# Binding a hydrophobic patch on UDP-glucose 4-epimerase

A surface rich in leucine and proline offers a binder plenty of carbon to bury, but few polar side chains to fix its position. This site on UDP-glucose 4-epimerase from Idiomarinaceae posed that problem: nonpolar loops and a helical stretch, with a few basic residues among them. The starting binder was a 66-residue miniprotein with three helices.

Target sequence: MDDSRKYVGITGASGFVGRALVHGLMEKNQSVLSFTRHHNEESAVAEYFLDLNDSSFDVSNPLTRVHTLVHCAARAHVMNEDEVDPLDAYLTSNTYPTLRLAEQAAHSGVKRFIYISSIKALGESTTRREALKHDSPLQPEDAYGVSKANAEIGLREIAERTGVEVVIIRPPLVYGPGVKANFASLMGLANRNLPLPLGSLRNRRSFVAINNLVDLIVTCIKMPEAANQTFMVSDDADVSTSELLSAMTRAYGKKPRLLPFPPSILSLGARLLGKRAIADRLLGSLQVDIEHTKNTLGWKPKVNLETVLKEMARDSVV

Starting binder: SDKELEELVRKFFKELAEKSGGDPEILKEIADELLKYVKNFSKEQKEMMKEFLRYMIDYLDKKYNS

Structure prediction before any mutation:
């Protein structure tokens, strides 16, 4: 390793994963260089301006001080999705900037590029198929998933051509303090503790606590065995939607009130109400297999669902 | 009461059929099967089921009717 290269670089440090990664690296006394649109001279870590939506961005110079770059940045906030081709918008915001950044990292001598992908690059259901593996074929079902899959393909080409080590991490839904969107809404629903007809679901879904994801990322920064690997990640403890909701309600100190309702009737009702997408998420399975991650890295998750949910319930303002 | 529960189940599926365009006879058959299923619910579960059904009927009324 070049002695002048002391930094782990991070894009997307203002996001859920990136923020947690910065904190985890600082706790380990790792020097961090944050590449951000929101430059703040009072930041606790070194910062460099980067607008991934500017097709002419050039961060080659600061990258000469970076040994590993972790790319957590997601889609740009300001696009109007209703007026733009969704695939083109995702390619422009996720795929092309990722590949440009990796090219610059390789040319600047960065040793390792860690990409936070998504299980959506592989698919959105395992109800009728095996759990998703590190070597499962790329079968994305939406524009976001296509953009992630295309980035993975391009990153592997860059690694082969330039010799930069590419590491791809594909998390399922990431949860923890500060989570937003659907997981936060589900926590709120569980806290209201309404009698819900969700007590007999036997589906299997994989989740990953933010702490476990950060722990894997840190492991991938350090371990030579991570080079040019693709890793699935999870808490290694799949749950049904019924088990998840019950655990959430218990985290608030309440007794779950889930009725043992036939899942087939739920599916039918959701279809009749035009809520098929919501039903697919609640009633379907989506599992990842992390055996490759365990065997390659000796890695295992450090926290479990119950512990993290209790923390979220105690400290959450939502 | 079990009679109130039956009335709520039948009302829910009737409104679902009317407002979603689903086949009323199919939804009536599903209501009949659900009623057989809930017969074995505990008293507490039956009360929770009534509470849920009242919520769903109110939801249907607000979403699809004035």
């Amino acid at each position: 390793m070049d002695d002048s290269r002391k930094y782990v670089g991070i894009t997307g440090a203002s996001g859920f994963v990136g923020r947690a990664l910065v904190h985890g690296l600082m706790e380990k006394n790792q020097s961090v260089l944050s590449f951000t649109r929101h430059h703040n001279e009072e930041s606790a870590v070194a910062e460099y301006f980067l607008d991934l939506n500017d097709s002419s961005f050039d961060v080659s110079n600061p990258l000469t001080r970076v040994h590993t770059l972790v790319h957590c940045a997601a889609r740009a906030h300001v696009m109007n999705e209703d007026e733009v081709d969704p695939l083109d918008a995702y390619l422009t915001s996720n795929t092309y900037p990722t590949l440009r950044l990796a090219e610059q990292a390789a040319h600047s001598g960065v040793k390792r590029f860690i990409y936070i992908s998504s299980i959506k690059a592989l698919g959105e259901s395992t109800t009728r198929r095996e759990a998703l593996k590190h070597d499962s074929p790329l079968q994305p079902e939406d524009a976001y998933g296509v953009s992630k899959a295309n980035a993975e393909i391009g990153l592997r080409e860059i690694a082969e051509r330039t010799g930069v080590e590419v590491v791809i991490i594909r998390p399922p839904l990431v949860y923890g303090p500060g989570v937003k969107a659907n997981f936060a809404s589900l926590m709120g629903l569980a806290n209201r503790n309404l009698p819900l007809p969700l007590g007999s679901l036997r589906n299997r879904r994989s989740f990953v606590a933010i702490n476990n994801l950060v722990d894997l990322i840190v492991t991938c920064i350090k371990m030579p065995e991570a080079a040019n690997q693709t890793f699935m990640v999870s808490d290694d403890a799949d749950v049904s939607t019924s088990e998840l909701l019950s655990a959430m309600t218990r985290a608030y100190g309440k007794k779950p009130r889930l009725l043992p309702f036939p899942p087939s009737i739920l599916s039918l009702g959701a279809r009749l109400l035009g809520k098929r997408a919501i039903a697919d998420r609640l009633l379907g399975s989506l599992q990842v297999d992390i055996e490759h991650t365990k065997n390659t890295l000796g890695w295992k998750p450090k926290v479990n669902l119950e512990t993290v949910l209790k923390e979220m319930a105690r400290d959450s303002v939502v | 009461s079990d009679k109130e529960l039956e009335e709520l189940v039948r009302k829910f599926f009737k409104e679902l059929a009317e407002k979603s365009g689903g086949d009323p006879e199919i939804l009536k058959e599903i209501a009949d099967e659900l009623l057989k299923y809930v017969k074995n619910f505990s008293k507490e579960q039956k009360e929770m089921m009534k509470e849920f059904l009242r919520y769903m009927i109110d939801y249907l009324d607000k979403k699809y009717n004035s």

All structures and changes in binding were predicted computationally, and none was confirmed by measurement.

At the start, the binder's first two helices covered the target's helical residues I265, L268, L272 and L273. Its third helix lay against the target's loops, around P195, P197, R257, L259 and F261. Each variant was built on the working design, meaning the best one so far, and compared with it.

## M48D

The complex with M48D was predicted to be tighter than the starting one. In the binder's third helix, methionine had rested against the target's P195, R257 and L259. Aspartate gave up L259, kept the other contacts and formed a salt bridge with R257. Pairing a carboxylate with this arginine probably repaid the lost nonpolar surface. M48D entered the working design.

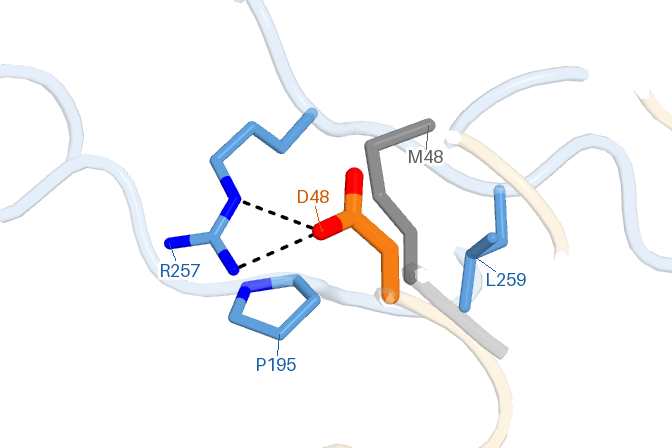
M48D, with the old side chain in gray, the new one in orange, and the target's P195, R257 and L259 in blue. Here and below, any dashes link polar atoms that lie close in one sampled model; the text counts only contacts that most of the models share.

## F52Y

When F52Y was put into the binder, predicted affinity held. This third-helix phenylalanine had touched the target's P197, L259 and F261, and tyrosine kept P197 and F261. The ring apparently did much the same job, while the hydroxyl found no partner on the target. The working design kept F52.

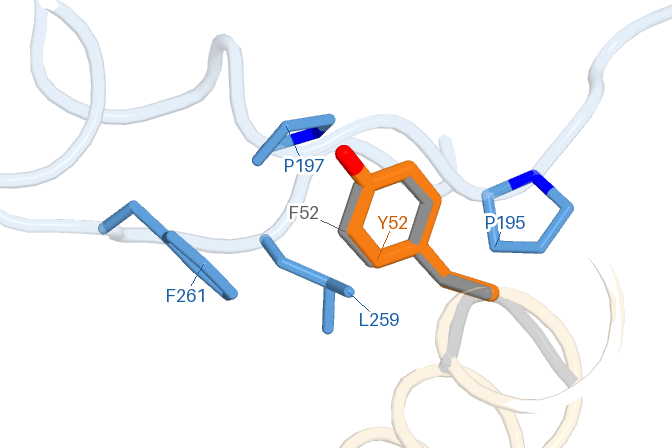
F52Y beside the target's P195, P197, L259 and F261.

## S20V + F52I

Following S20V + F52I, the binder was expected to bind far more weakly. In the first helix, valine added the target's L273 to serine's contact with L272. Isoleucine at 52 left F261 and lay against P195, L196, P197 and L259. Elsewhere, the binder's L16 lost L273, L27 lost L272, and D48 exchanged packing against R257 for L259. The β-branched side chains may have shifted the helices, but neither could be blamed alone. Both were discarded.

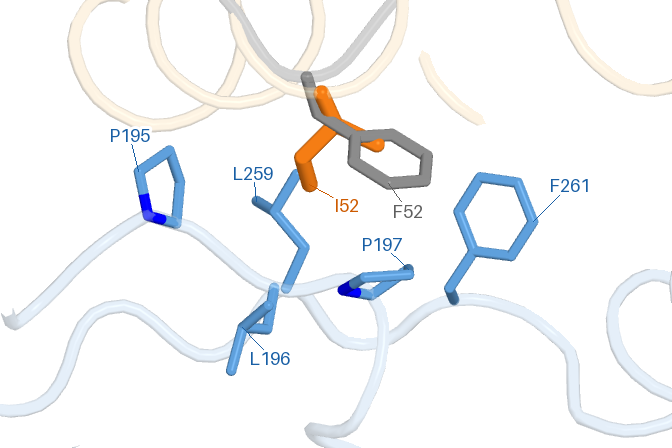
F52I among the target's P195, L196, P197, L259 and F261.

## M49K

Variant M49K behaved in the model as a severely compromised binder. Methionine, in the third helix, had covered the target's L259 and F261. With lysine, the binder could not be placed reliably, so the new contacts were unknown. A charge on this nonpolar patch would probably be costly to strip of water. M49 stayed.

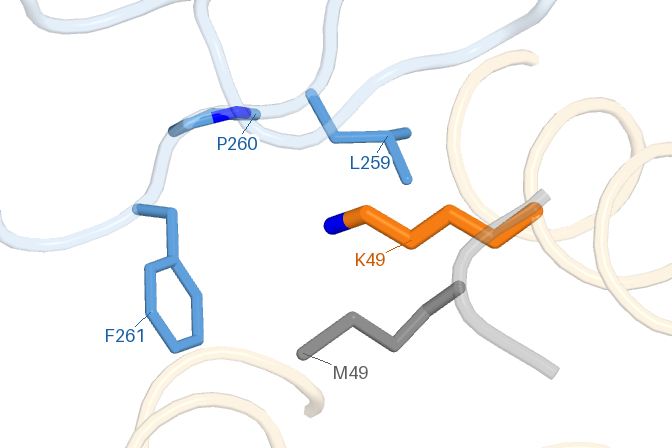
M49K near the target's L259, P260 and F261.

## L16Q

The predicted binding outlook for L16Q was negative. Leucine in the binder's first helix had spanned the target's L272 and L273, whereas glutamine reached only L273. A polar amide was probably a poor cover for these leucines, and the mutation was dropped.

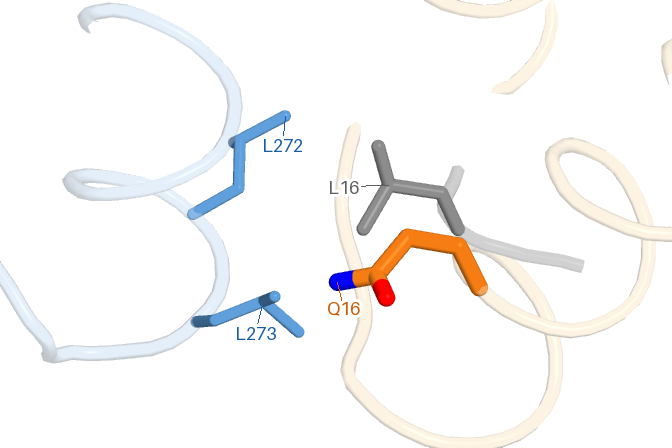
L16Q opposite the target's L272 and L273.

## S20M + Q45F

The complex bearing S20M + Q45F was likely far looser than that of the working design. The binder's S20 had touched the target's L272, and Q45, in the third helix, had only grazed L259 and P260. The variant yielded no trustworthy arrangement of the two proteins. Crowding by either larger side chain was plausible, but no contacts were available to show it. Neither was kept.

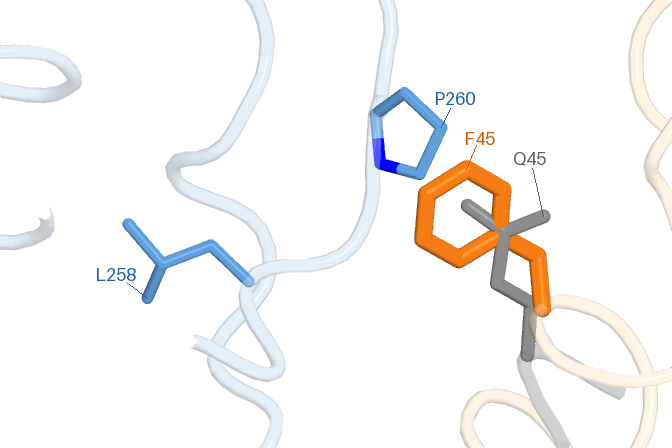
Q45F near the target's L258 and P260.

## L34I + M49N

With L34I + M49N in the binder, computed affinity fell. Isoleucine at 34, in the second helix, retained the target's I265 but lost F261. Asparagine at 49 still touched L259 and F261, though with a shorter, polar side chain. The binder's Y37, V38 and F41 gained contact with F261, while L27 lost L272. A cost from polarity at 49 would agree with M49K, but L34I could also have contributed. The pair was set aside.

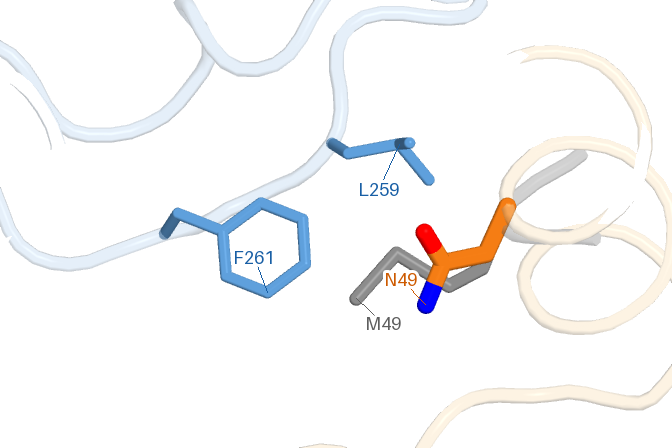
M49N against the target's L259 and F261.

## L27Y + F52Q

Following L27Y + F52Q, modelled binding was much weaker. The binder's L27, in the second helix, had met the target's L272, and F52 had covered P197, L259 and F261. No dependable bound structure emerged. Added bulk at 27, loss of the ring at 52, or both might have been responsible. The working design was unchanged.

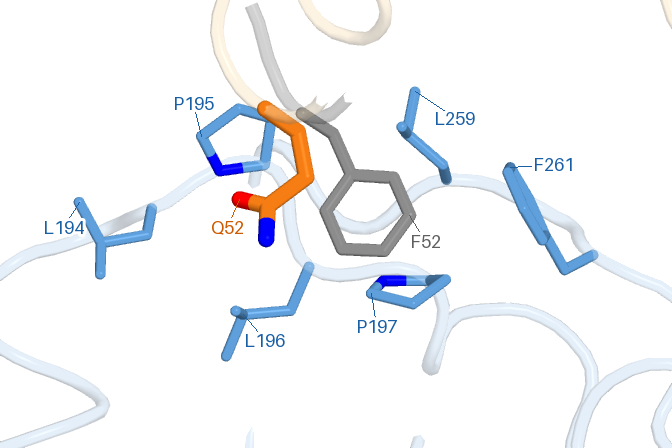
F52Q near the target's L194, P195, L196, P197, L259 and F261.

## L27I + I30K

Variant L27I + I30K was predicted to be an improved binder. Both mutations lay in the second helix. Isoleucine at 27 preserved contact with the target's L272. Lysine at 30 kept the packing against I265 and L268 and added a hydrogen bond to S264, while the binder's F13 gained contact with I265. Lysine can lay its methylene groups on a nonpolar surface while its amine reaches a polar neighbor, which may have helped here. The two mutations were carried forward together, their separate effects unknown.

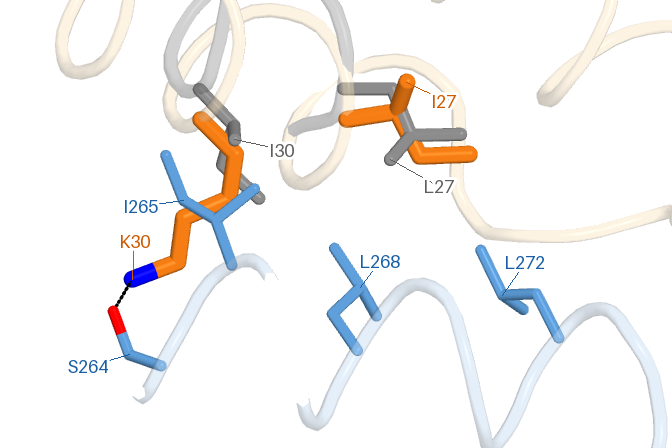
L27I + I30K with the target's S264, I265, L268 and L272.

## F52Y with I27 and K30

On this background, the computed outlook for F52Y was neutral. Tyrosine retained phenylalanine's contacts with the target's P195, P197 and F261 and added L259. The extra contact brought no evident benefit, so F52 remained.

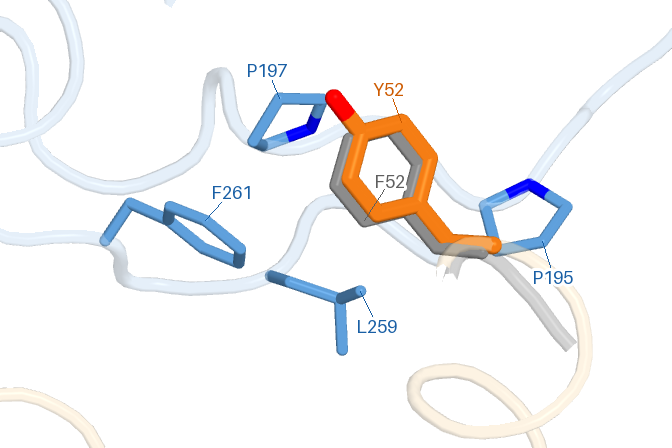
F52Y with the target's P195, P197, L259 and F261.

## S20T + F41Y

The complex containing S20T + F41Y was likely tighter than that of the working design. Threonine at 20 stayed against the target's L272. In the loop between the binder's second and third helices, F41 had touched P260; tyrosine also reached L259 and hydrogen-bonded to the P260 backbone. Loops can leave backbone carbonyls exposed, offering polar partners even in a nonpolar sequence.

The binder's Y37 also gained a hydrogen bond to S200 and contact with F261, and Q45 settled against L259. Meanwhile, L34 lost I265, and F52 lost P195 and F261. The new hydrogen bonds were a plausible source of the gain, although neither mutation was tested alone. Both joined the working design.

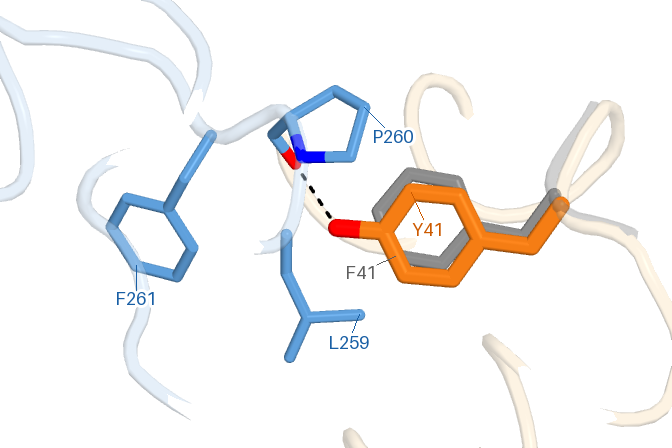
F41Y beside the target's L259, P260 and F261.

## E51D + F52Y

When E51D + F52Y was introduced, predicted affinity dropped. Glutamate, in the third helix, had lain against the target's P195 and formed a salt bridge with R257. Aspartate made no lasting contact, while the ring at 52 stayed on P197. The binder's K30 and E33 gained hydrogen bonds to S264, and E33 moved from I265 to P262, but I27 lost L272 and Y37 lost its bond to S200. Aspartate, a methylene shorter, probably could not reach the arginine. The pair was rejected.

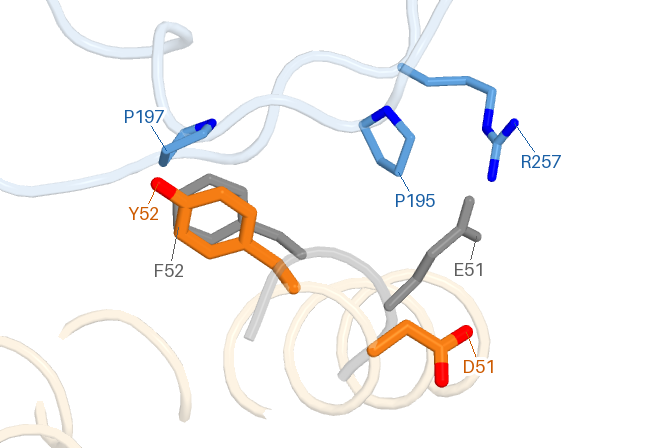
E51D + F52Y near the target's P195, P197 and R257.

## K11E + Y55M

Following K11E + Y55M, the binder was expected to bind about as strongly as before. Position 11, in the first helix, stayed clear of the target with either charge. In the third helix, Y55 had made no consistent contact, whereas methionine reached the target's L194 and P195, and F52 regained P195. The contacts did not explain why this added packing brought no gain. Neither mutation was retained.

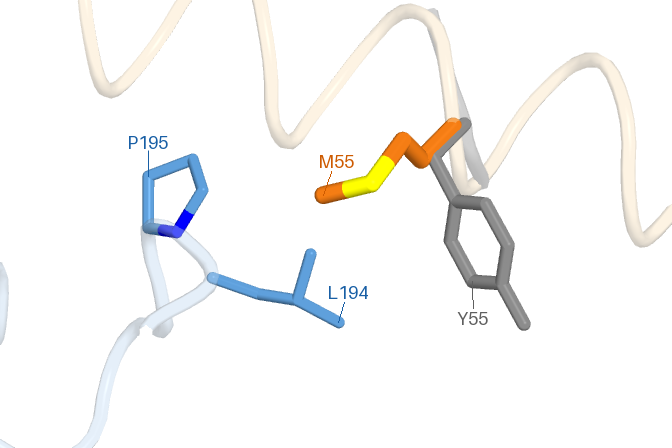
Y55M beside the target's L194 and P195.

## F52Y with T20 and Y41

Variant F52Y was modelled as equivalent to the working design. Either ring rested on the target's P197. The binder's E33 gained contact with P262, and K63 lost a hydrogen bond to the L273 backbone. F52 was kept. Because this variant differed from E51D + F52Y only at 51, it pointed to E51D as the cause of that earlier decline.

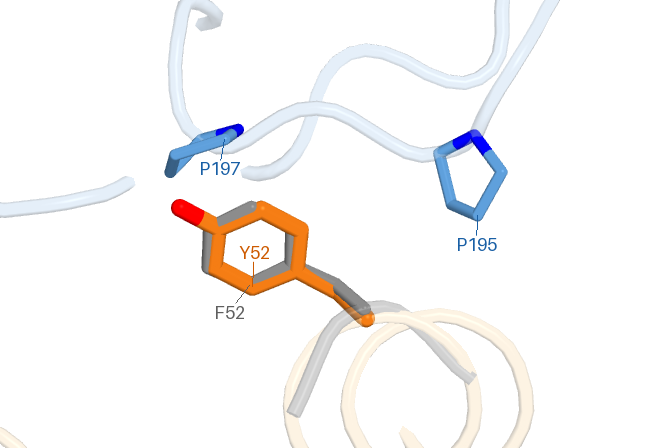
F52Y next to the target's P195 and P197.

## The resulting design

The best design carried S20T + L27I + I30K + F41Y + M48D. It was predicted to bind far better than the starting binder, with a confidently modelled interface.

Final binder: SDKELEELVRKFFKELAEKTGGDPEIIKEKADELLKYVKNYSKEQKEDMKEFLRYMIDYLDKKYNS

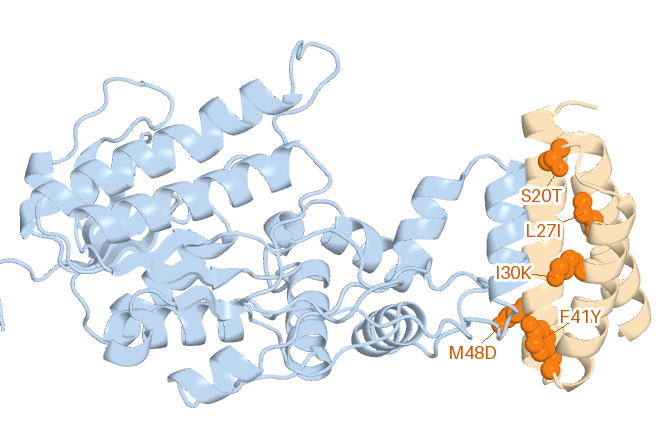
The whole final complex, with the target in pale blue, the binder in pale orange and side chains that differ from the start as orange spheres.

## What the predictions favored at this site

The predictions favored nonpolar cover for the target's hydrophobic residues. The binder's F13 met I265, L16 and I27 met L272, L34 and M49 met F261, and F52 met P197. Phenylalanine and tyrosine served equally at 52. A small threonine fitted at 20, and lysine at 30 packed against I265 and L268, although its hydrogen bond to S264 was absent from the final model.

Polar groups were favored where they had a partner within reach. The binder's D48 and E51 paired with the target's R257, and E44 with K255. Y37 hydrogen-bonded to S200, and Y41 to the P260 backbone.

The clearest things to avoid were lysine at 49, glutamine at 16 and a shortened acid at 51. Nonaromatic residues at 52, valine or methionine at 20, tyrosine at 27, phenylalanine at 45 and the L34I + M49N combination were also suspect, but were tested only in pairs. Overall, the predictions favored keeping the nonpolar packing intact and adding charges or hydrogen bonds where the target could answer them.